The starting design is a nanobody modelled against a RidA family protein from Pseudomonadota.

Target sequence: MSTVVRGGDFLFVRGLTAVDPQSGERVRGTTASETRQILTHLKQLLEAAGSSLERVVKVNVWLHSMLEAPNMNEVYARFFSDPPPARTVCGARLPDGVKVIIECTALA

Starting nanobody, numbered sequentially rather than by an antibody scheme: EVQLLESGGGLVQPGGSLRLSCAASGRTVNFNYMAWFRQAPGKERELVSEINSGGTAYYADSVKGRFTISRDNSKNTLYLQMNSLKPEDTAVYYCNAFGEPRSSDLDYWGQGTLVTVSS

Predicted complex (target, then binder):
Amino acid sequence: MSTVVRGGDFLFVRGLTAVDPQSGERVRGTTASETRQILTHLKQLLEAAGSSLERVVKVNVWLHSMLEAPNMNEVYARFFSDPPPARTVCGARLPDGVKVIIECTALA
Amino acid sequence: EVQLLESGGGLVQPGGSLRLSCAASGRTVNFNYMAWFRQAPGKERELVSEINSGGTAYYADSVKGRFTISRDNSKNTLYLQMNSLKPEDTAVYYCNAFGEPRSSDLDYWGQGTLVTVSS
């Protein structure tokens, strides 16, 4: 499965979970720590593809529980500045132990 | 370049104690968060505890009341005091430090230190 796919002027990043970027192994934690790990990995992926967090236009966030949205938002706000990308946040049944999945679309 | 170096791991009997240290070396970086993760054989790496620059700490339920995280900002050093150790605490313990997300000093990991709790 491709992690980043280019389509026209856009990069599409598949849903990311918290992983160690060097080993690819899953890392478990809190909603906040998973968000931090995911967005750190996203920044690295976009930069490797010639893009950046500032070029993200759409983000989808999937939470194990919508009660955790404030914990995710506290971290999320540190990664995106004004103007922030368009965003959807939804609750969903995620794989066991996973609290956050984040996907995005960025300009190439 | 910034490097994180863990120490203090070893073999200990159930009920025993260990103190882990993680020293940051190289260029000075102000870390917003420092954390301990652990990974047991065949399991996923998991957050054990984290502490922000102001001293507010979080603990996983499995270690609450037994482990204490602390940091010395003047030495840029993180500690984990582990008491009442159990066989299920056996793992490689990793130091993680996290800077400002919009800067180049974002995320650092140590190489890990092994803790074995065995009778």

Its framework lies along a target loop: Phe37 packs on target Val27, Gln39 hydrogen-bonds to target Glu25, Glu44 forms salt bridges with target Arg26 and Arg28, and the backbones of Arg45 and Leu47 hydrogen-bond to that of Arg28. CDR2 and CDR3 reach the neighboring helices. All structures and outcomes here are computed predictions, untested by experiment. Mutations are always in the nanobody, and each candidate is compared with the parent sequence, meaning the best design so far.

The first candidate combines Phe98Gln and Arg102Ser in CDR3. Phe98 packs on target Arg36 and Phe79, and Arg102 on target Ser81. The predicted consequence for complex formation is a loss. No reliable pose emerges. Losing the aromatic ring may matter, but the two mutations cannot be separated.

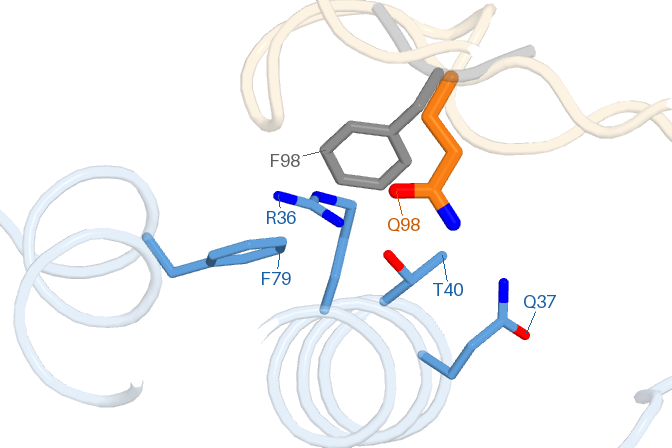
Phe98Gln near target Arg36, Gln37, Thr40 and Phe79, with the old side chain gray, the new one orange and target residues blue. Only one of the repeated predictions is pictured each time, with dashes for its possible hydrogen bonds; the text goes by what most predictions agree on, which may be fewer bonds.

Next come Pro101Phe and Arg102Lys. Pro101 rests on target Arg78 and Phe79, beside the Arg102 contact with Ser81. Think of this pair as a predicted downgrade to binding. Its placement is uncertain. Lysine keeps the charge, so altered side-chain shape or loop geometry seems the likelier cause.

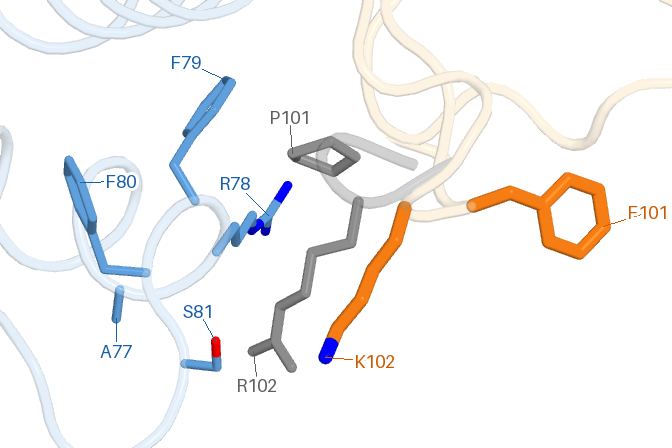
Pro101Phe and Arg102Lys beside target Ala77 through Ser81.

Pro101Arg with Leu106Pro changes the same proline and a leucine that packs on target Thr40, Lys43 and Phe79. Against the parent sequence, the prediction is worse. The complex has no dependable arrangement, and moving a proline could well reshape CDR3.

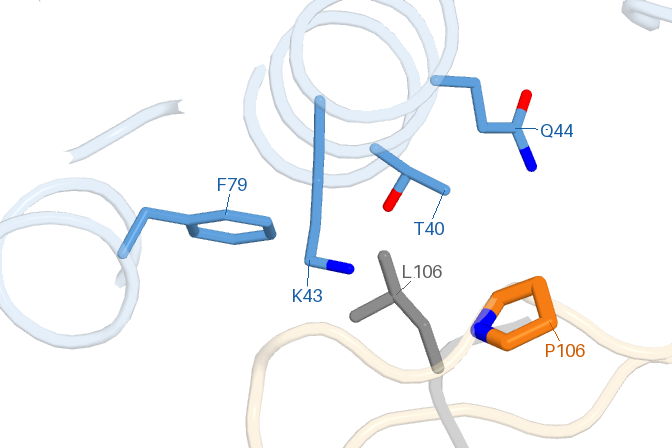
Leu106Pro overlaid on the parent pose, with target Thr40, Lys43, Gln44 and Phe79.

Phe98Leu and Pro101Glu replace two residues that both lean on target Phe79. For complex formation, the expected result is a loss. The model cannot place the nanobody with confidence, so keeping 98 hydrophobic and offering an acid near target Arg78 appears insufficient.

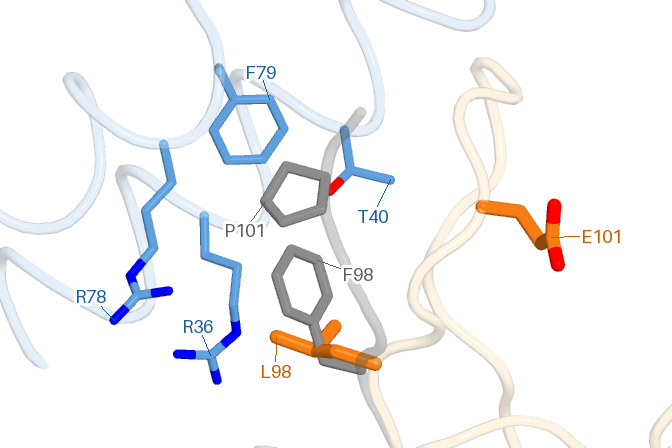
Phe98Leu and Pro101Glu overlaid on the parent pose, with target Arg36, Thr40, Arg78 and Phe79.

Arg102Asn and Ser103Asp alter the residue against target Ser81 and one that only grazes target Lys43. Count this as a downgrade to predicted binding. Without a trustworthy pose, there are no contacts to explain it.

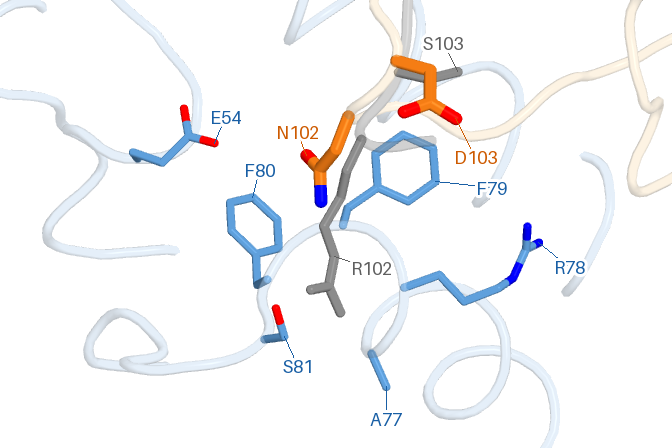
Arg102Asn and Ser103Asp with target Glu54 and Ala77 through Ser81.

Tyr33Arg and Tyr58Arg move to CDR1 and CDR2. Tyr33 brushes target Arg36 and Glu74, while Tyr58 packs on target Thr30. This candidate is computed to be worse than its parent. Its position is unresolved, perhaps because two rings give way to positive charges facing an arginine-rich surface.

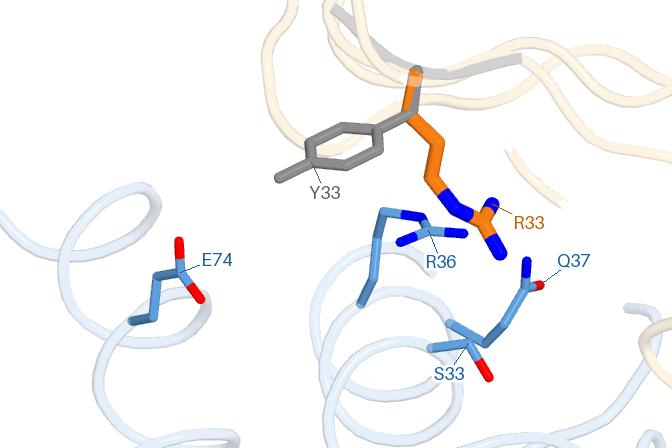
Tyr33Arg overlaid on the parent pose, with target Ser33, Arg36, Gln37 and Glu74.

Phe98Asp and Leu106Asp change the side chains covering target Arg36, Thr40, Lys43 and Phe79. The modelled effect on complex formation is a loss. No clear binding mode appears. Despite the basic residues nearby, acids are probably poor substitutes for nonpolar packing here.

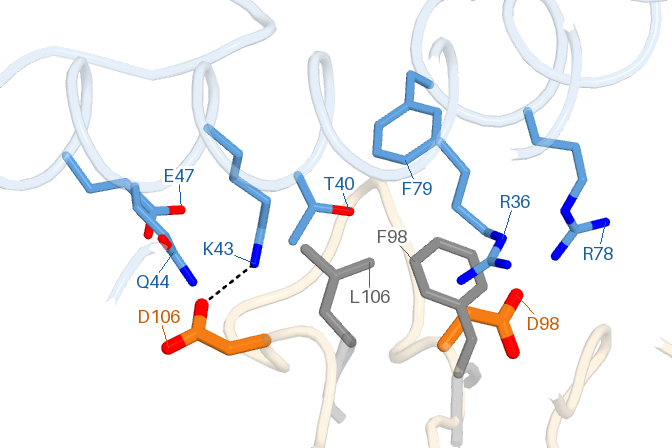
Phe98Asp and Leu106Asp with target Arg36, Thr40, Lys43, Gln44, Glu47, Arg78 and Phe79.

Asn96Tyr and Ser103Glu replace residues in marginal contact with target Gln37 and Lys43, respectively. Read them as an expected downgrade to binding. The pose is again uncertain. Crowding by the larger side chains is possible, though the contacts cannot confirm it.

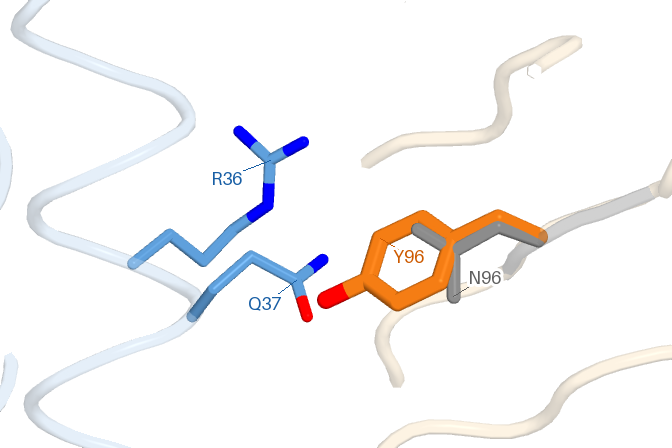
Asn96Tyr overlaid on the parent pose, with target Arg36 and Gln37.

Asp107Tyr changes a single CDR3 residue that packs on target Thr40. Relative to the parent, the prediction is far better. Tyr107 covers target Pro21, Thr40 and Gln44. Nanobody Asn96 gains a hydrogen bond to target Gln37, and Phe98 adds packing on Gln37 and Thr40. Meanwhile, Glu46 loses its salt bridge to target Arg28 and Leu106 leaves Phe79. A broad ring likely suits this uncharged patch better than a short acid. This becomes the parent sequence.

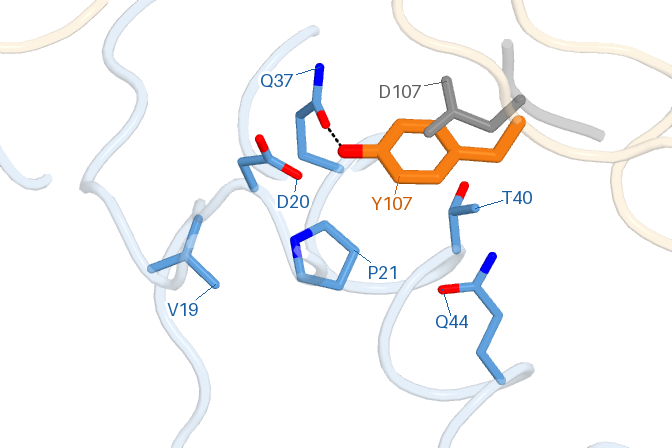
Asp107Tyr with target Val19, Asp20, Pro21, Gln37, Thr40 and Gln44.

The next candidate pairs Glu50Ala with Ser103Gly. Glu50 forms a salt bridge with target Arg36, and Ser103 now makes a backbone hydrogen bond to target Lys43. The predicted consequence for the complex is a large loss. The nanobody adopts a different pose, with Ala50 on target Leu67 and Gly103 making no lasting contact. The salt bridge may help fix the orientation, although glycine could also loosen CDR3.

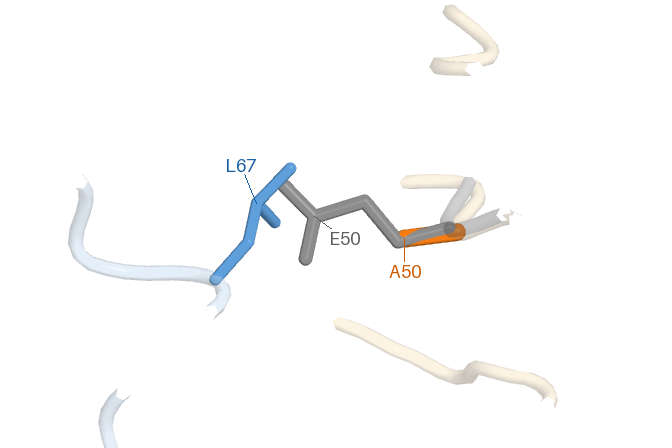
Glu50Ala near target Leu67, with the parent overlaid on the variant's pose.

Tyr58Asn replaces the ring lying on target Thr30. Think of it as a downgrade to modelled binding. Asn58 makes no consistent contact, suggesting that it is too small to provide the same packing.

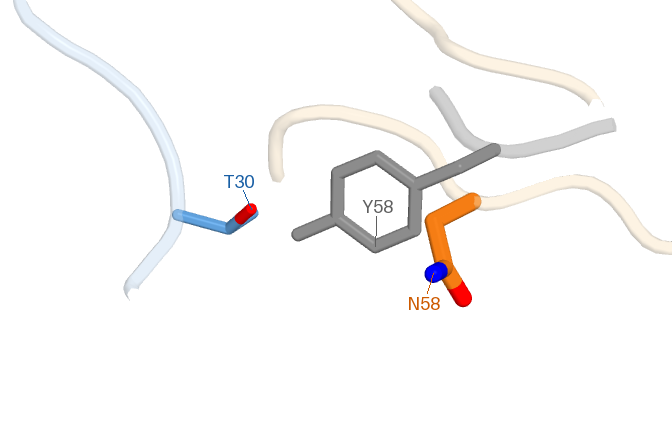
Tyr58Asn beside target Thr30.

Phe98Tyr adds a hydroxyl to the ring now packed on target Arg36, Gln37 and Thr40. Candidate and parent are predicted to be about equivalent. Tyr98 keeps the Arg36 and Thr40 packing and hydrogen-bonds to Gln37, while nanobody Asn96 loses its own bond to Gln37. That looks like an even trade, and the parent keeps Phe98.

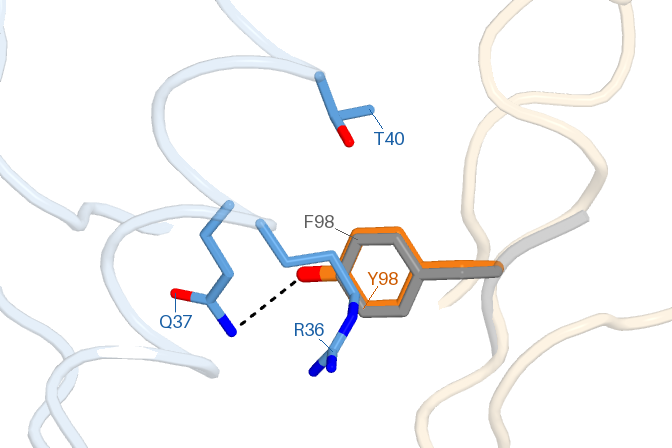
Phe98Tyr with target Arg36, Gln37 and Thr40.

Phe98Gly removes that same side chain from target Arg36, Gln37 and Thr40. The computed consequence for complex formation is a large loss. No convincing pose remains. Together with the tolerated tyrosine, this suggests that the ring supports the interface, though glycine's flexibility may contribute too.

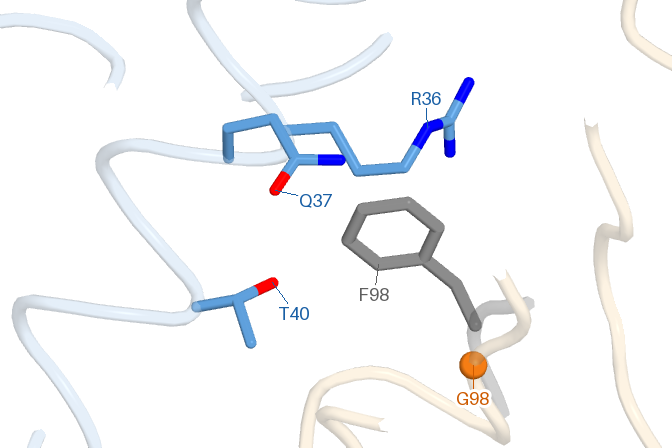
Phe98Gly with target Arg36, Gln37 and Thr40.

Glu100Ser and Asp105Thr replace two CDR3 acids, neither in steady contact with the target. Consider the pair a predicted upgrade to binding. Ser100 packs on target Arg78, and Thr105 on target Lys43 and Phe79. Nanobody Phe98 shifts from Gln37 and Thr40 to Arg78 and Phe79, and the bond from Asn96 to Gln37 disappears. Small neutral residues may let the loop settle against this helix, though neither can be credited alone. Both are carried forward.

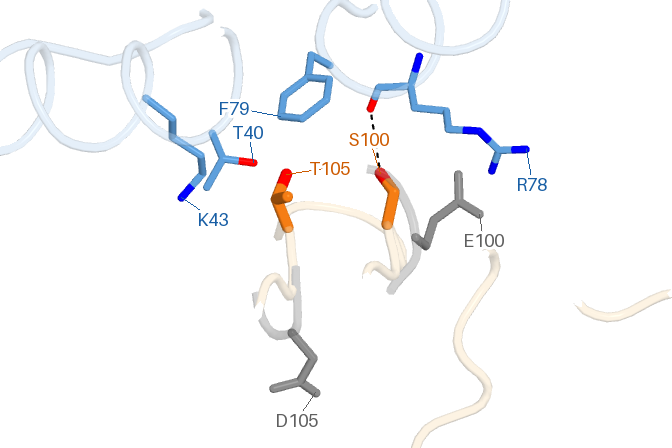
Glu100Ser and Asp105Thr with target Thr40, Lys43, Arg78 and Phe79, the parent overlaid on the variant's pose.

Thr56Ser and Pro101Val follow, and neither old residue holds a contact with the target in the current parent. Compared with that parent, the prediction is better. The new residues make no steady contact either, but Ser100 gains a hydrogen bond to target Arg78. Replacing proline may let its neighbor adjust, although the contacts do not establish the cause. Both mutations join the parent sequence.

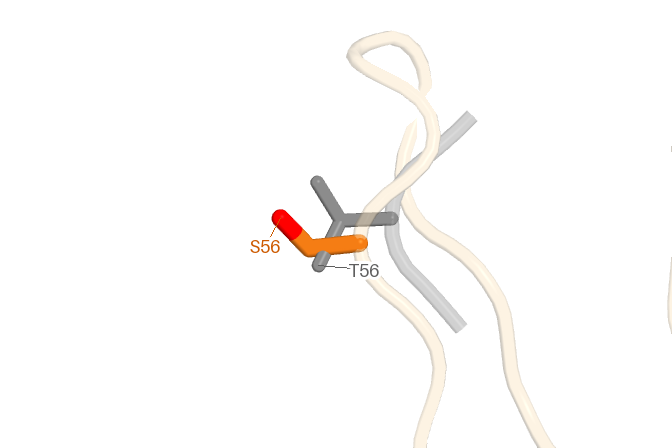
Thr56Ser, with no target residue close enough to draw.

Tyr33Leu comes with Tyr58Arg. By now Tyr33 packs on target Arg36 and Glu74 and hydrogen-bonds to Glu74, while Tyr58 still rests on Thr30. The expected effect on complex formation is a large loss. The nanobody cannot be placed reliably. Leucine lacks the hydrogen-bonding hydroxyl and arginine replaces a useful ring, so either could be responsible.

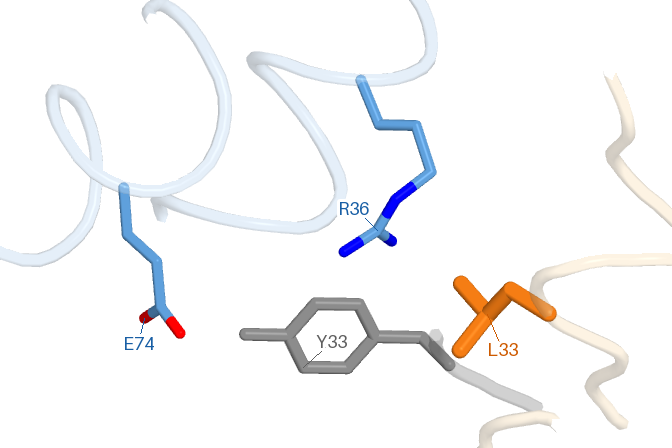
Tyr33Leu with target Arg36 and Glu74.

Ser100Asp and Tyr107His change two hydrogen-bonding residues. Ser100 engages target Arg78, and Tyr107 now packs on target Arg36, Gln37 and Thr40, bonding to Gln37. Think of these as a large predicted downgrade to binding. Yet Asp100 forms a salt bridge with Arg78, and His107 keeps the same packing partners while bonding to Thr40 instead. Nanobody Arg45 gains a salt bridge to target Asp20, and Trp109 moves from target Val27 to Gln37. These contacts do not explain the drop, though the smaller ring or the cost of desolvating an acid might.

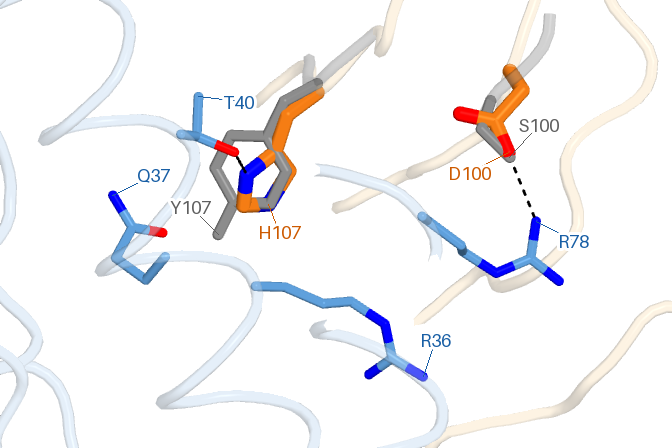
Ser100Asp and Tyr107His with target Arg36, Gln37, Thr40 and Arg78.

The best design overall carries Thr56Ser, Glu100Ser, Pro101Val, Asp105Thr and Asp107Tyr. It is predicted to be far better than the start, with a confidently modelled interface.

Final sequence: EVQLLESGGGLVQPGGSLRLSCAASGRTVNFNYMAWFRQAPGKERELVSEINSGGSAYYADSVKGRFTISRDNSKNTLYLQMNSLKPEDTAVYYCNAFGSVRSSTLYYWGQGTLVTVSS

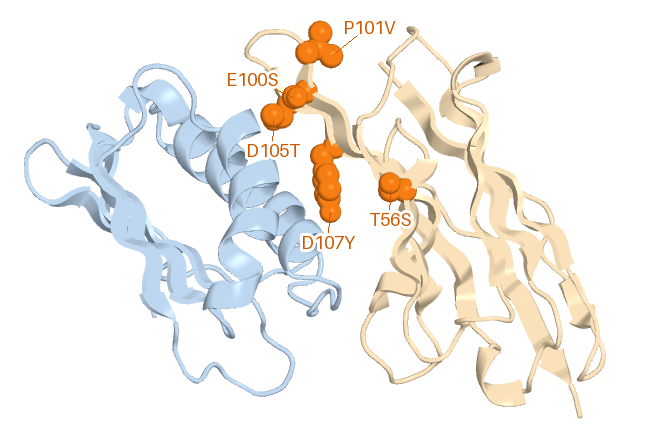
The final complex, with the target pale blue, the nanobody pale orange and the changed side chains as orange spheres.

For this target, the predictions favor aromatic side chains against the helices: Tyr107 over target Arg36, Gln37 and Thr40, and Phe98 against target Arg36, Arg78 and Phe79, with tyrosine also tolerated at 98. They favor keeping Tyr58 on target Thr30 and probably Tyr33 on target Glu74. Small neutral residues suit 100 and 105, beside target Arg78 and Phe79, with Ser56 and Val101 apparently helping indirectly as a pair.

Glu50 looks worth keeping opposite target Arg36. The framework also holds the target loop from Glu25 to Thr30, through Phe37 and Trp109 packing, a Gln39 hydrogen bond, Glu44 salt bridges and backbone bonds at 45 and 47, although none of these positions is varied here. The predictions argue against stripping out the interface rings or adding acids to CDR3 simply because the target has basic residues nearby. Every candidate that adds one fares worse, albeit always alongside another mutation.